# Side-chain substitutions in a minibinder against a small secreted protein from Leotiomyceta

Target sequence: MFPASFAVTLLSILQHAHAQLNTVTTPSLNVTAIGAADGASTIECWQFGPFVSSSVPGVAGALGLFLGSSSNATFTVIPARFDGGLHNAPVPQFVYFTSGLVHITLPGSADDAWIHGGKYGLIVAADTRDVSALGHRTEYPSAADTVALQVPIAEGSTFEHRLLHRGACTAMEMSGF

Starting binder sequence: RRKTLKELLDEMIEEISEGGSDEEFMFMIEARNYLLNRGGDGDDEEILELFRRFYREFAERNR

Here is the predicted structure of the unmutated complex.
């Protein structure tokens, strides 16, 4: 027997996904991040920003957010139905999945994240070997390739961010584009 | 071997990723997380059917 509160709660999730908060705020960038705590990888929701008005020619007046200097960016094509296995981030980096599907899991926690390439495909991977003994696991179960742009941050830099909560970002937190 | 509720929901997430919008995907992930973290005695088959119904309702409302 299904409790009535169970059905009402799932309907509330649908209503939540359609809810909008009409307040004037400076936008921020919320991304799911693979961090580390107590020698083990974590999945968290991180907030960067706020955005500022850009002065860059071609996009002057648009919202921009400086994410840091980078070198050694890599464009990666991951085959369909690929198991990336357990590994650490090689360096602290932004990873933007332009297409495809990744499932991120942890070897000592039930926390996980599903990332679909495209609009919501930006994450951080910061669980380098010096802070995480085992790293995280990635699986790419899509029948299509998964495509990523990997953008390391400069050596000595840190991800200045606000921790929103444990676990991946919600749909509400990532909405805005 | 019987699949867990998590495995069954995750199979549906994979299917949704192939045909849905980014918003539909994020909504269905949020629903999946709610269902997995909810306490209770719900039967897995009933939970899966409710999940499918919400996906169909969400997709129809966005057409």
């Amino acid at each position: 027997m299904f409790p009535a509160s169970f059905a009402v709660t799932l309907l509330s999730i649908l209503q939540h996904a359609h809810a909008q908060l009409n307040t004037v705020t400076t936008p921020s960038l919320n991304v799911t991040a693979i961090g580390a705590a107590d020698g083990a990888s974590t999945i968290e929701c991180w907030q960067f920003g706020p955005f500022v008005s850009s002065s860059v020619p071609g996009v002057a007046g648009a919202l921009g957010l400086f994410l840091g200097s980078s070198s050694n960016a890599t464009f990666t094509v991951i085959p369909a139905r690929f198991d990336g296995g357990l590994h650490n981030a090689p360096v602290p980096q932004f990873v933007y999945f332009t297409s495809g599907l990744v499932h991120i899991t942890l070897p000592g926690s039930a926390d996980d994240a599903w990332i679909h390439g495209g609009k919501y495909g930006l994450i951080v991977a910061a669980d380098t070997r010096d802070v995480s003994a085992l790293g995280h696991r990635t699986e790419y179960p899509s029948a299509a390739d998964t495509v990523a742009l990997q953008v390391p941050i400069a050596e000595g830099s840190t991800f200045e961010h606000r921790l929103l909560h444990r676990g991946a970002c919600t749909a509400m937190e990532m909405s805005g584009f | 071997r019987r699949k867990t509720l998590k495995e069954l929901l995750d199979e549906m997430i994979e299917e949704i990723s192939e045909g849905g919008s980014d918003e539909e995907f994020m909504f269905m992930i949020e629903a999946r997380n709610y269902l997995l973290n909810r306490g209770g005695d719900g039967d897995d088959e009933e939970i899966l059917e409710l999940f499918r119904r919400f996906y169909r309702e969400f997709a129809e409302r966005n057409r």

All structures and changes in binding described here were computed, and none was checked by experiment.

## The binder's second helix and its neighbors

The first variant, M26L, was expected to enhance affinity. In the binder's second helix, Met26 had rested against target Tyr120 and Ala171. Leucine kept both partners and also reached target Met174 and Ser175, suggesting that its branched shape fitted this largely nonpolar patch better. Binder Glu30 gained contact with target Ala171, while binder Leu35 lost target Leu10. This variant became the template.

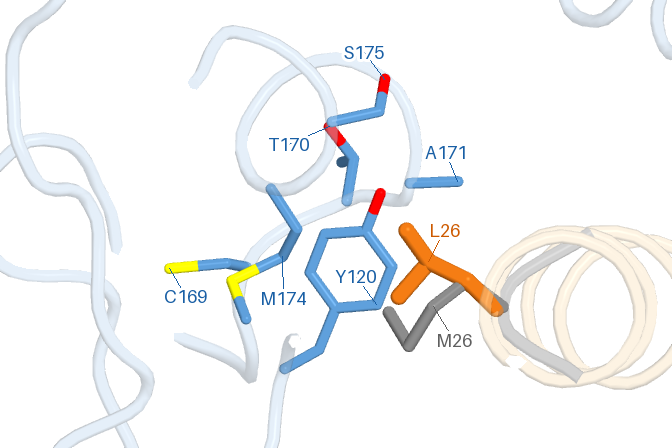
M26L near target Tyr120, Ala171, Met174 and Ser175, with the old side chain in gray, the new one in orange and target residues in blue. Dashes in these pictures mark polar contacts in a single prediction; only those that persist from model to model count as bonds in the text.

I29K, in the same helix, was computed to be strongly unfavorable and was discarded. Binder Ile29 had lain against target Trp114. The lysine variant could not be placed reliably on the target, so its contacts are unknown, but a charged group would plausibly be costly at a hydrophobic contact.

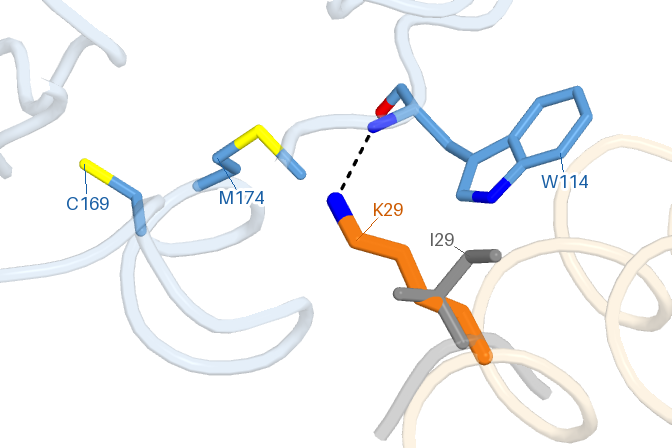
I29K with target Trp114, Cys169 and Met174.

In the first helix, E14A was expected to reduce affinity and was not kept. Binder Glu14 had touched target Trp114 and Pro141, whereas alanine reached only the proline. The length of glutamate probably helped to cover the tryptophan ring.

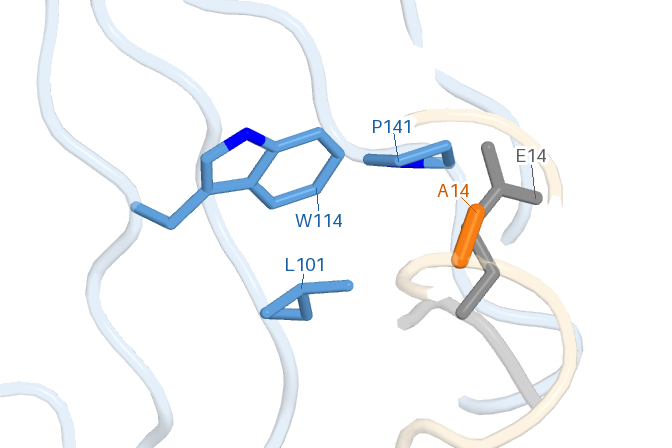
E14A with target Leu101, Trp114 and Pro141.

## The target segment from His116 to Tyr120

D22N was computed to be favorable. At the start of the binder's second helix, Asp22 had hydrogen-bonded to the backbone of target Lys119 and leaned on Lys119 and Tyr120. Asparagine preserved these interactions, added hydrogen bonds to target His116 and the Gly117 backbone, and touched Gly118. An amide can donate as well as accept hydrogen bonds, which may have suited this loop better than a carboxylate. D22N joined M26L in the template.

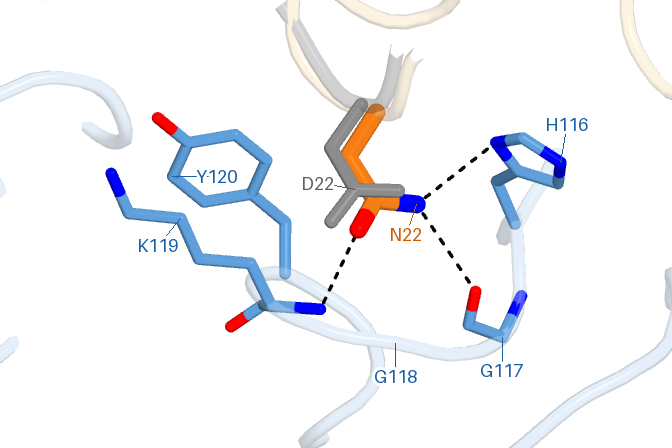
D22N beside target residues His116 through Tyr120.

## The helical patch around target Ala171

The double substitution E30D/A59K was expected to enhance affinity. In the binder's second helix, Glu30 had contacted target Ile13 and Ala171 and hydrogen-bonded to the Ala171 backbone. The shorter aspartate kept its interactions with Ala171 and exchanged Ile13 for target Thr170. Binder position 59, in the third helix, had no persistent target contact as either alanine or lysine. Aspartate may have held the hydrogen bond with less flexibility, but neither substitution was tested alone, so the gain could not be assigned. Both were carried into the template.

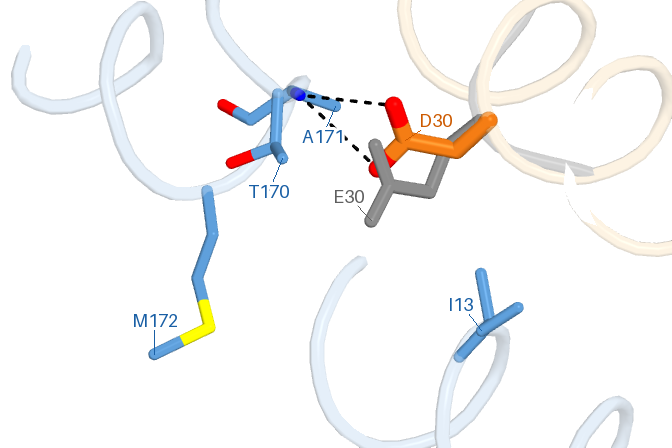
E30D with target Ile13, Thr170, Ala171 and Met172.

## The target's strands and amino-terminal region

For F25L/R38K, both in the second helix, the computed effect was strongly unfavorable, and the pair was dropped. Binder Phe25 had spanned target Leu101, Trp114 and His116, of which leucine retained only His116. Binder Arg38 had rested on target Phe6, while lysine found no lasting partner. Binder Ser17 also lost its backbone hydrogen bond to target His116, and binder Asn22 and Glu23 lost packing against target Lys119 and Leu21, respectively. Removal of the broad aromatic ring was a plausible cause, although this variant could not separate the two substitutions.

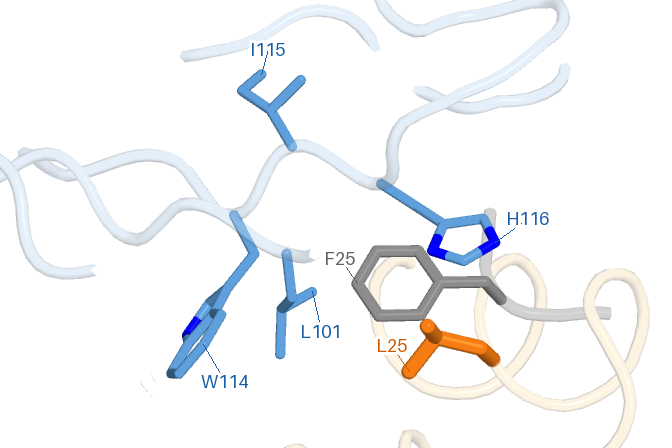
F25L with target Leu101, Trp114, Ile115 and His116.

S17A, in the first helix, left predicted affinity essentially unchanged and was not adopted. Like serine, alanine touched target Leu101 and kept the backbone hydrogen bond to target His116. The binder's hydroxyl group therefore appeared dispensable.

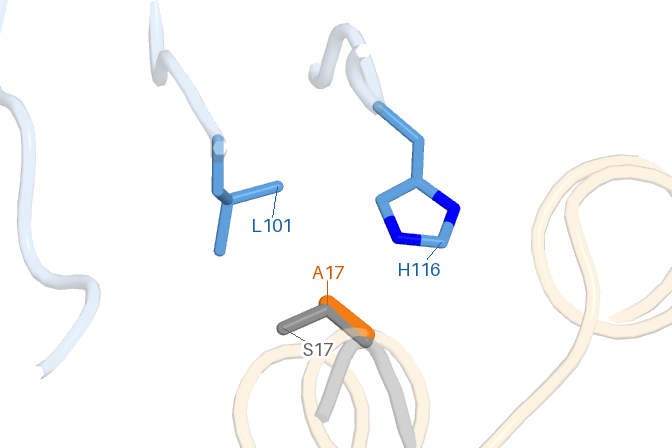
S17A with target Leu101 and His116.

A reduction in affinity was expected from E46R, which was set aside. In the binder's third helix, Glu46 had lain against target Phe2, and arginine made no sustained contact. The binder also shifted on the target, with its Phe27 leaving target Ser175 and its Tyr34 leaving target Phe6 and Thr9. The cost may have come from this wider displacement, although the contacts did not reveal why reversing the charge would cause it.

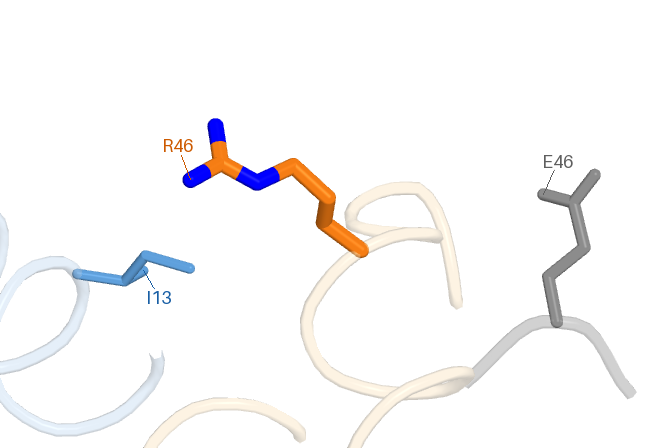
E46R with target Ile13, shown with the old binder superimposed on the new pose.

S17A/R61A was computed to be roughly neutral, and the template stayed as it was. Binder Ala17 again reproduced the contacts of serine. Near the end of the third helix, alanine gave up the contact that binder Arg61 had made with target Leu14, and binder Tyr34 lost target Phe6. Since S17A alone had also been neutral, Arg61 seemed to contribute little.

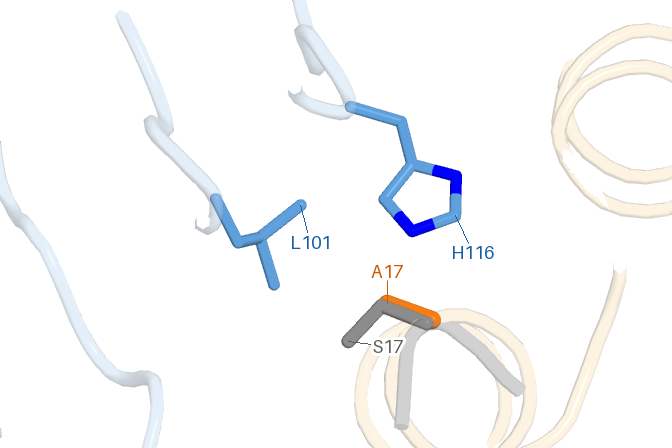
S17A, from the double variant, with target Leu101 and His116.

F25V/R61H was computed to be unfavorable and was not retained. Like leucine before it, valine at binder position 25 kept target His116 but lost Leu101 and Trp114, and the backbone hydrogen bond from binder Ser17 again disappeared. Binder His61 only grazed target Gln15, whereas arginine had rested on Leu14. Binder Arg32 gained packing against target Trp114, and binder Glu46 lost target Phe2. Because position 61 had tolerated alanine, loss of Phe25 was the likelier cause, though it was never tested alone.

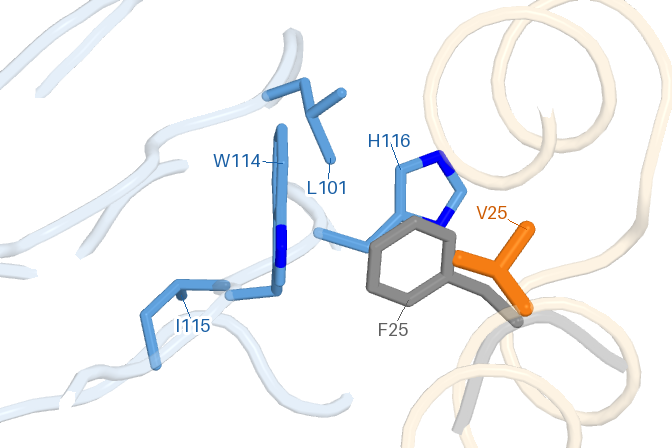
F25V with target Leu101, Trp114, Ile115 and His116.

E46R/E57L, both in the third helix, was expected to reduce affinity sharply and was rejected. Binder Glu46 and Glu57 had contacted target Phe2 and Leu14, respectively, and neither replacement engaged the target consistently. Binder Phe27 also lost target Ala171 and Ser175, and binder Tyr34 lost target Phe6. The penalty exceeded that of E46R alone, suggesting that E57L added to it in this background. A more hydrophobic side chain did not ensure contact with a nearby leucine.

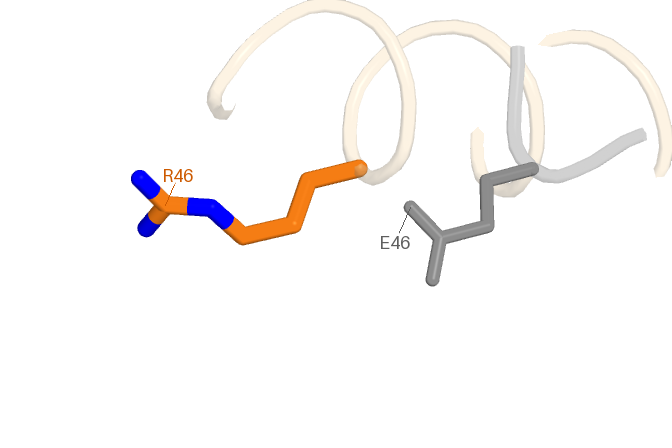
E46R, from the double variant, with the old binder superimposed on the new pose and no target residue close enough to draw.

R38A had little computed effect and was not taken forward. Alanine still touched target Phe6, as binder Arg38 had, while binder Phe27 traded target Ser175 for Met172. Neither length nor positive charge seemed necessary here, which pointed further toward position 25 as the source of the F25L/R38K penalty.

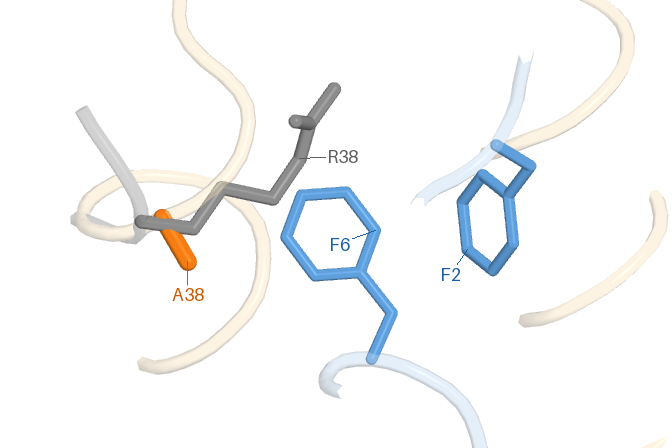
R38A with target Phe2 and Phe6.

## The rim of the interface

No appreciable change in affinity was expected from S21T, and serine was kept. In the loop between the binder's first two helices, both residues merely brushed target His116, so the added methyl group apparently had little to engage.

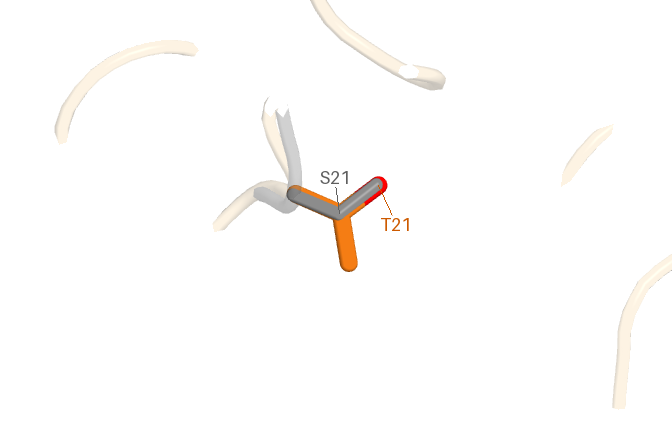
S21T, with no target residue close enough to draw.

E18D, in the first helix, was computed to be about neutral and was left out. Binder Glu18 had only skimmed target Ser142 and Ala143, and the shorter aspartate made no stable contact. Binder Phe27 also lost target Ser175. These peripheral contacts seemed to matter little.

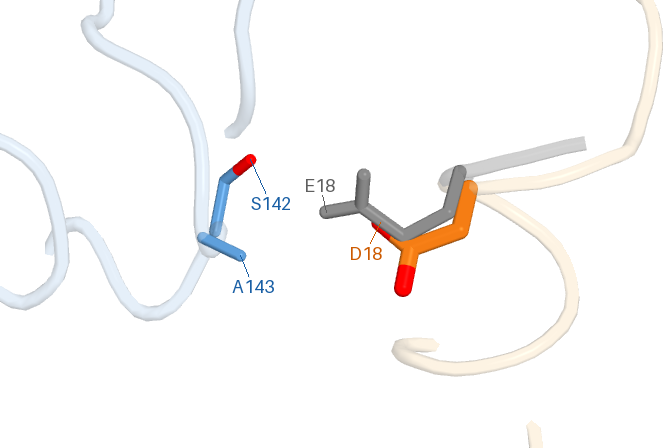
E18D with target Ser142 and Ala143.

With E23D, in the second helix, predicted affinity remained close to that of the template, which was retained. Like binder Glu23, aspartate formed a salt bridge with target Lys119, hydrogen-bonded to Tyr120, and lay against Leu21 and Tyr120. Either acid thus seemed able to serve. New contacts from binder Phe27 and Phe58 to target Leu21, and a hydrogen bond from binder Asn62 to target His18, brought no evident benefit.

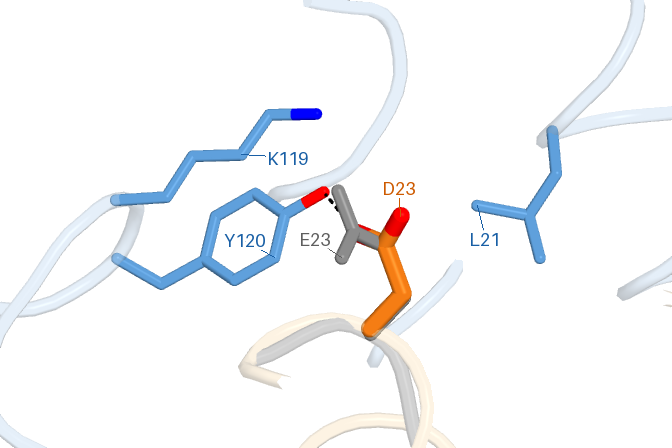
E23D with target Leu21, Lys119 and Tyr120.

I47T, in the third helix, made little difference to computed affinity and was not incorporated. Binder Ile47 had packed against target Phe2, which the smaller, more polar threonine scarcely reached, and binder Phe58 lost target Ala17. Close packing at position 47 appeared to be optional.

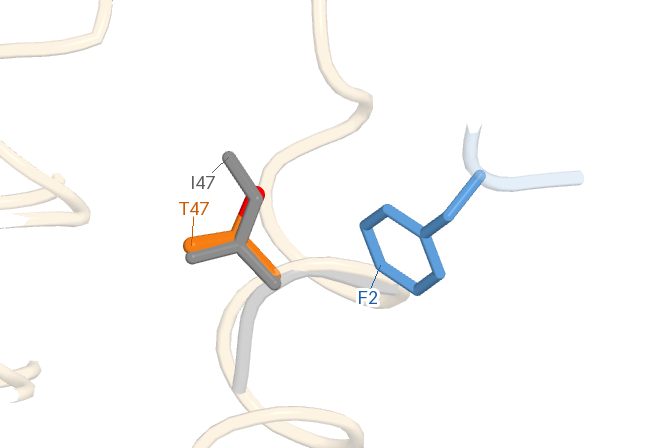
I47T with target Phe2.

## The resulting binder and the target's preferences

The best design overall was D22N/M26L/E30D/A59K. It was expected to enhance affinity greatly over the starting binder, and its interface was predicted with confidence.

Final binder sequence: RRKTLKELLDEMIEEISEGGSNEEFLFMIDARNYLLNRGGDGDDEEILELFRRFYREFKERNR

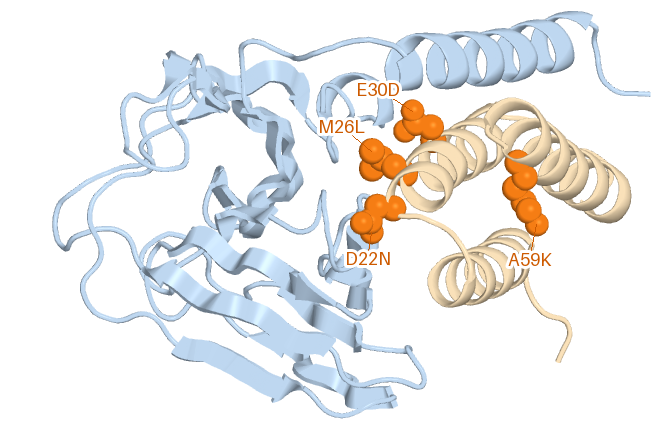
The whole final complex, with the target in pale blue, the binder in pale orange and side chains that differ from the start as orange spheres.

The predictions favored covering target Trp114 and its neighbors with an aromatic ring at binder position 25, a hydrophobic side chain at 29 and a long side chain such as glutamate at 14. They also favored an amide at 22 for the target's His116–Lys119 segment and leucine at 26 between target Tyr120 and Met174. Aspartate at 30, beside target Ala171, was favored together with lysine at 59, and either acid at 23 paired with target Lys119.

Along the target's amino-terminal helix, binder Tyr34, Leu50, Phe54 and Phe58 supplied hydrophobic packing, and binder Lys6 and Arg32 formed salt bridges with target Asp112, but none of these was varied. Binder positions 17, 18, 21, 38, 47 and 61 each tolerated a substitution without gain. The predictions argued against smaller aliphatic residues at 25, lysine at 29, alanine at 14 and arginine at 46, particularly alongside leucine at 57.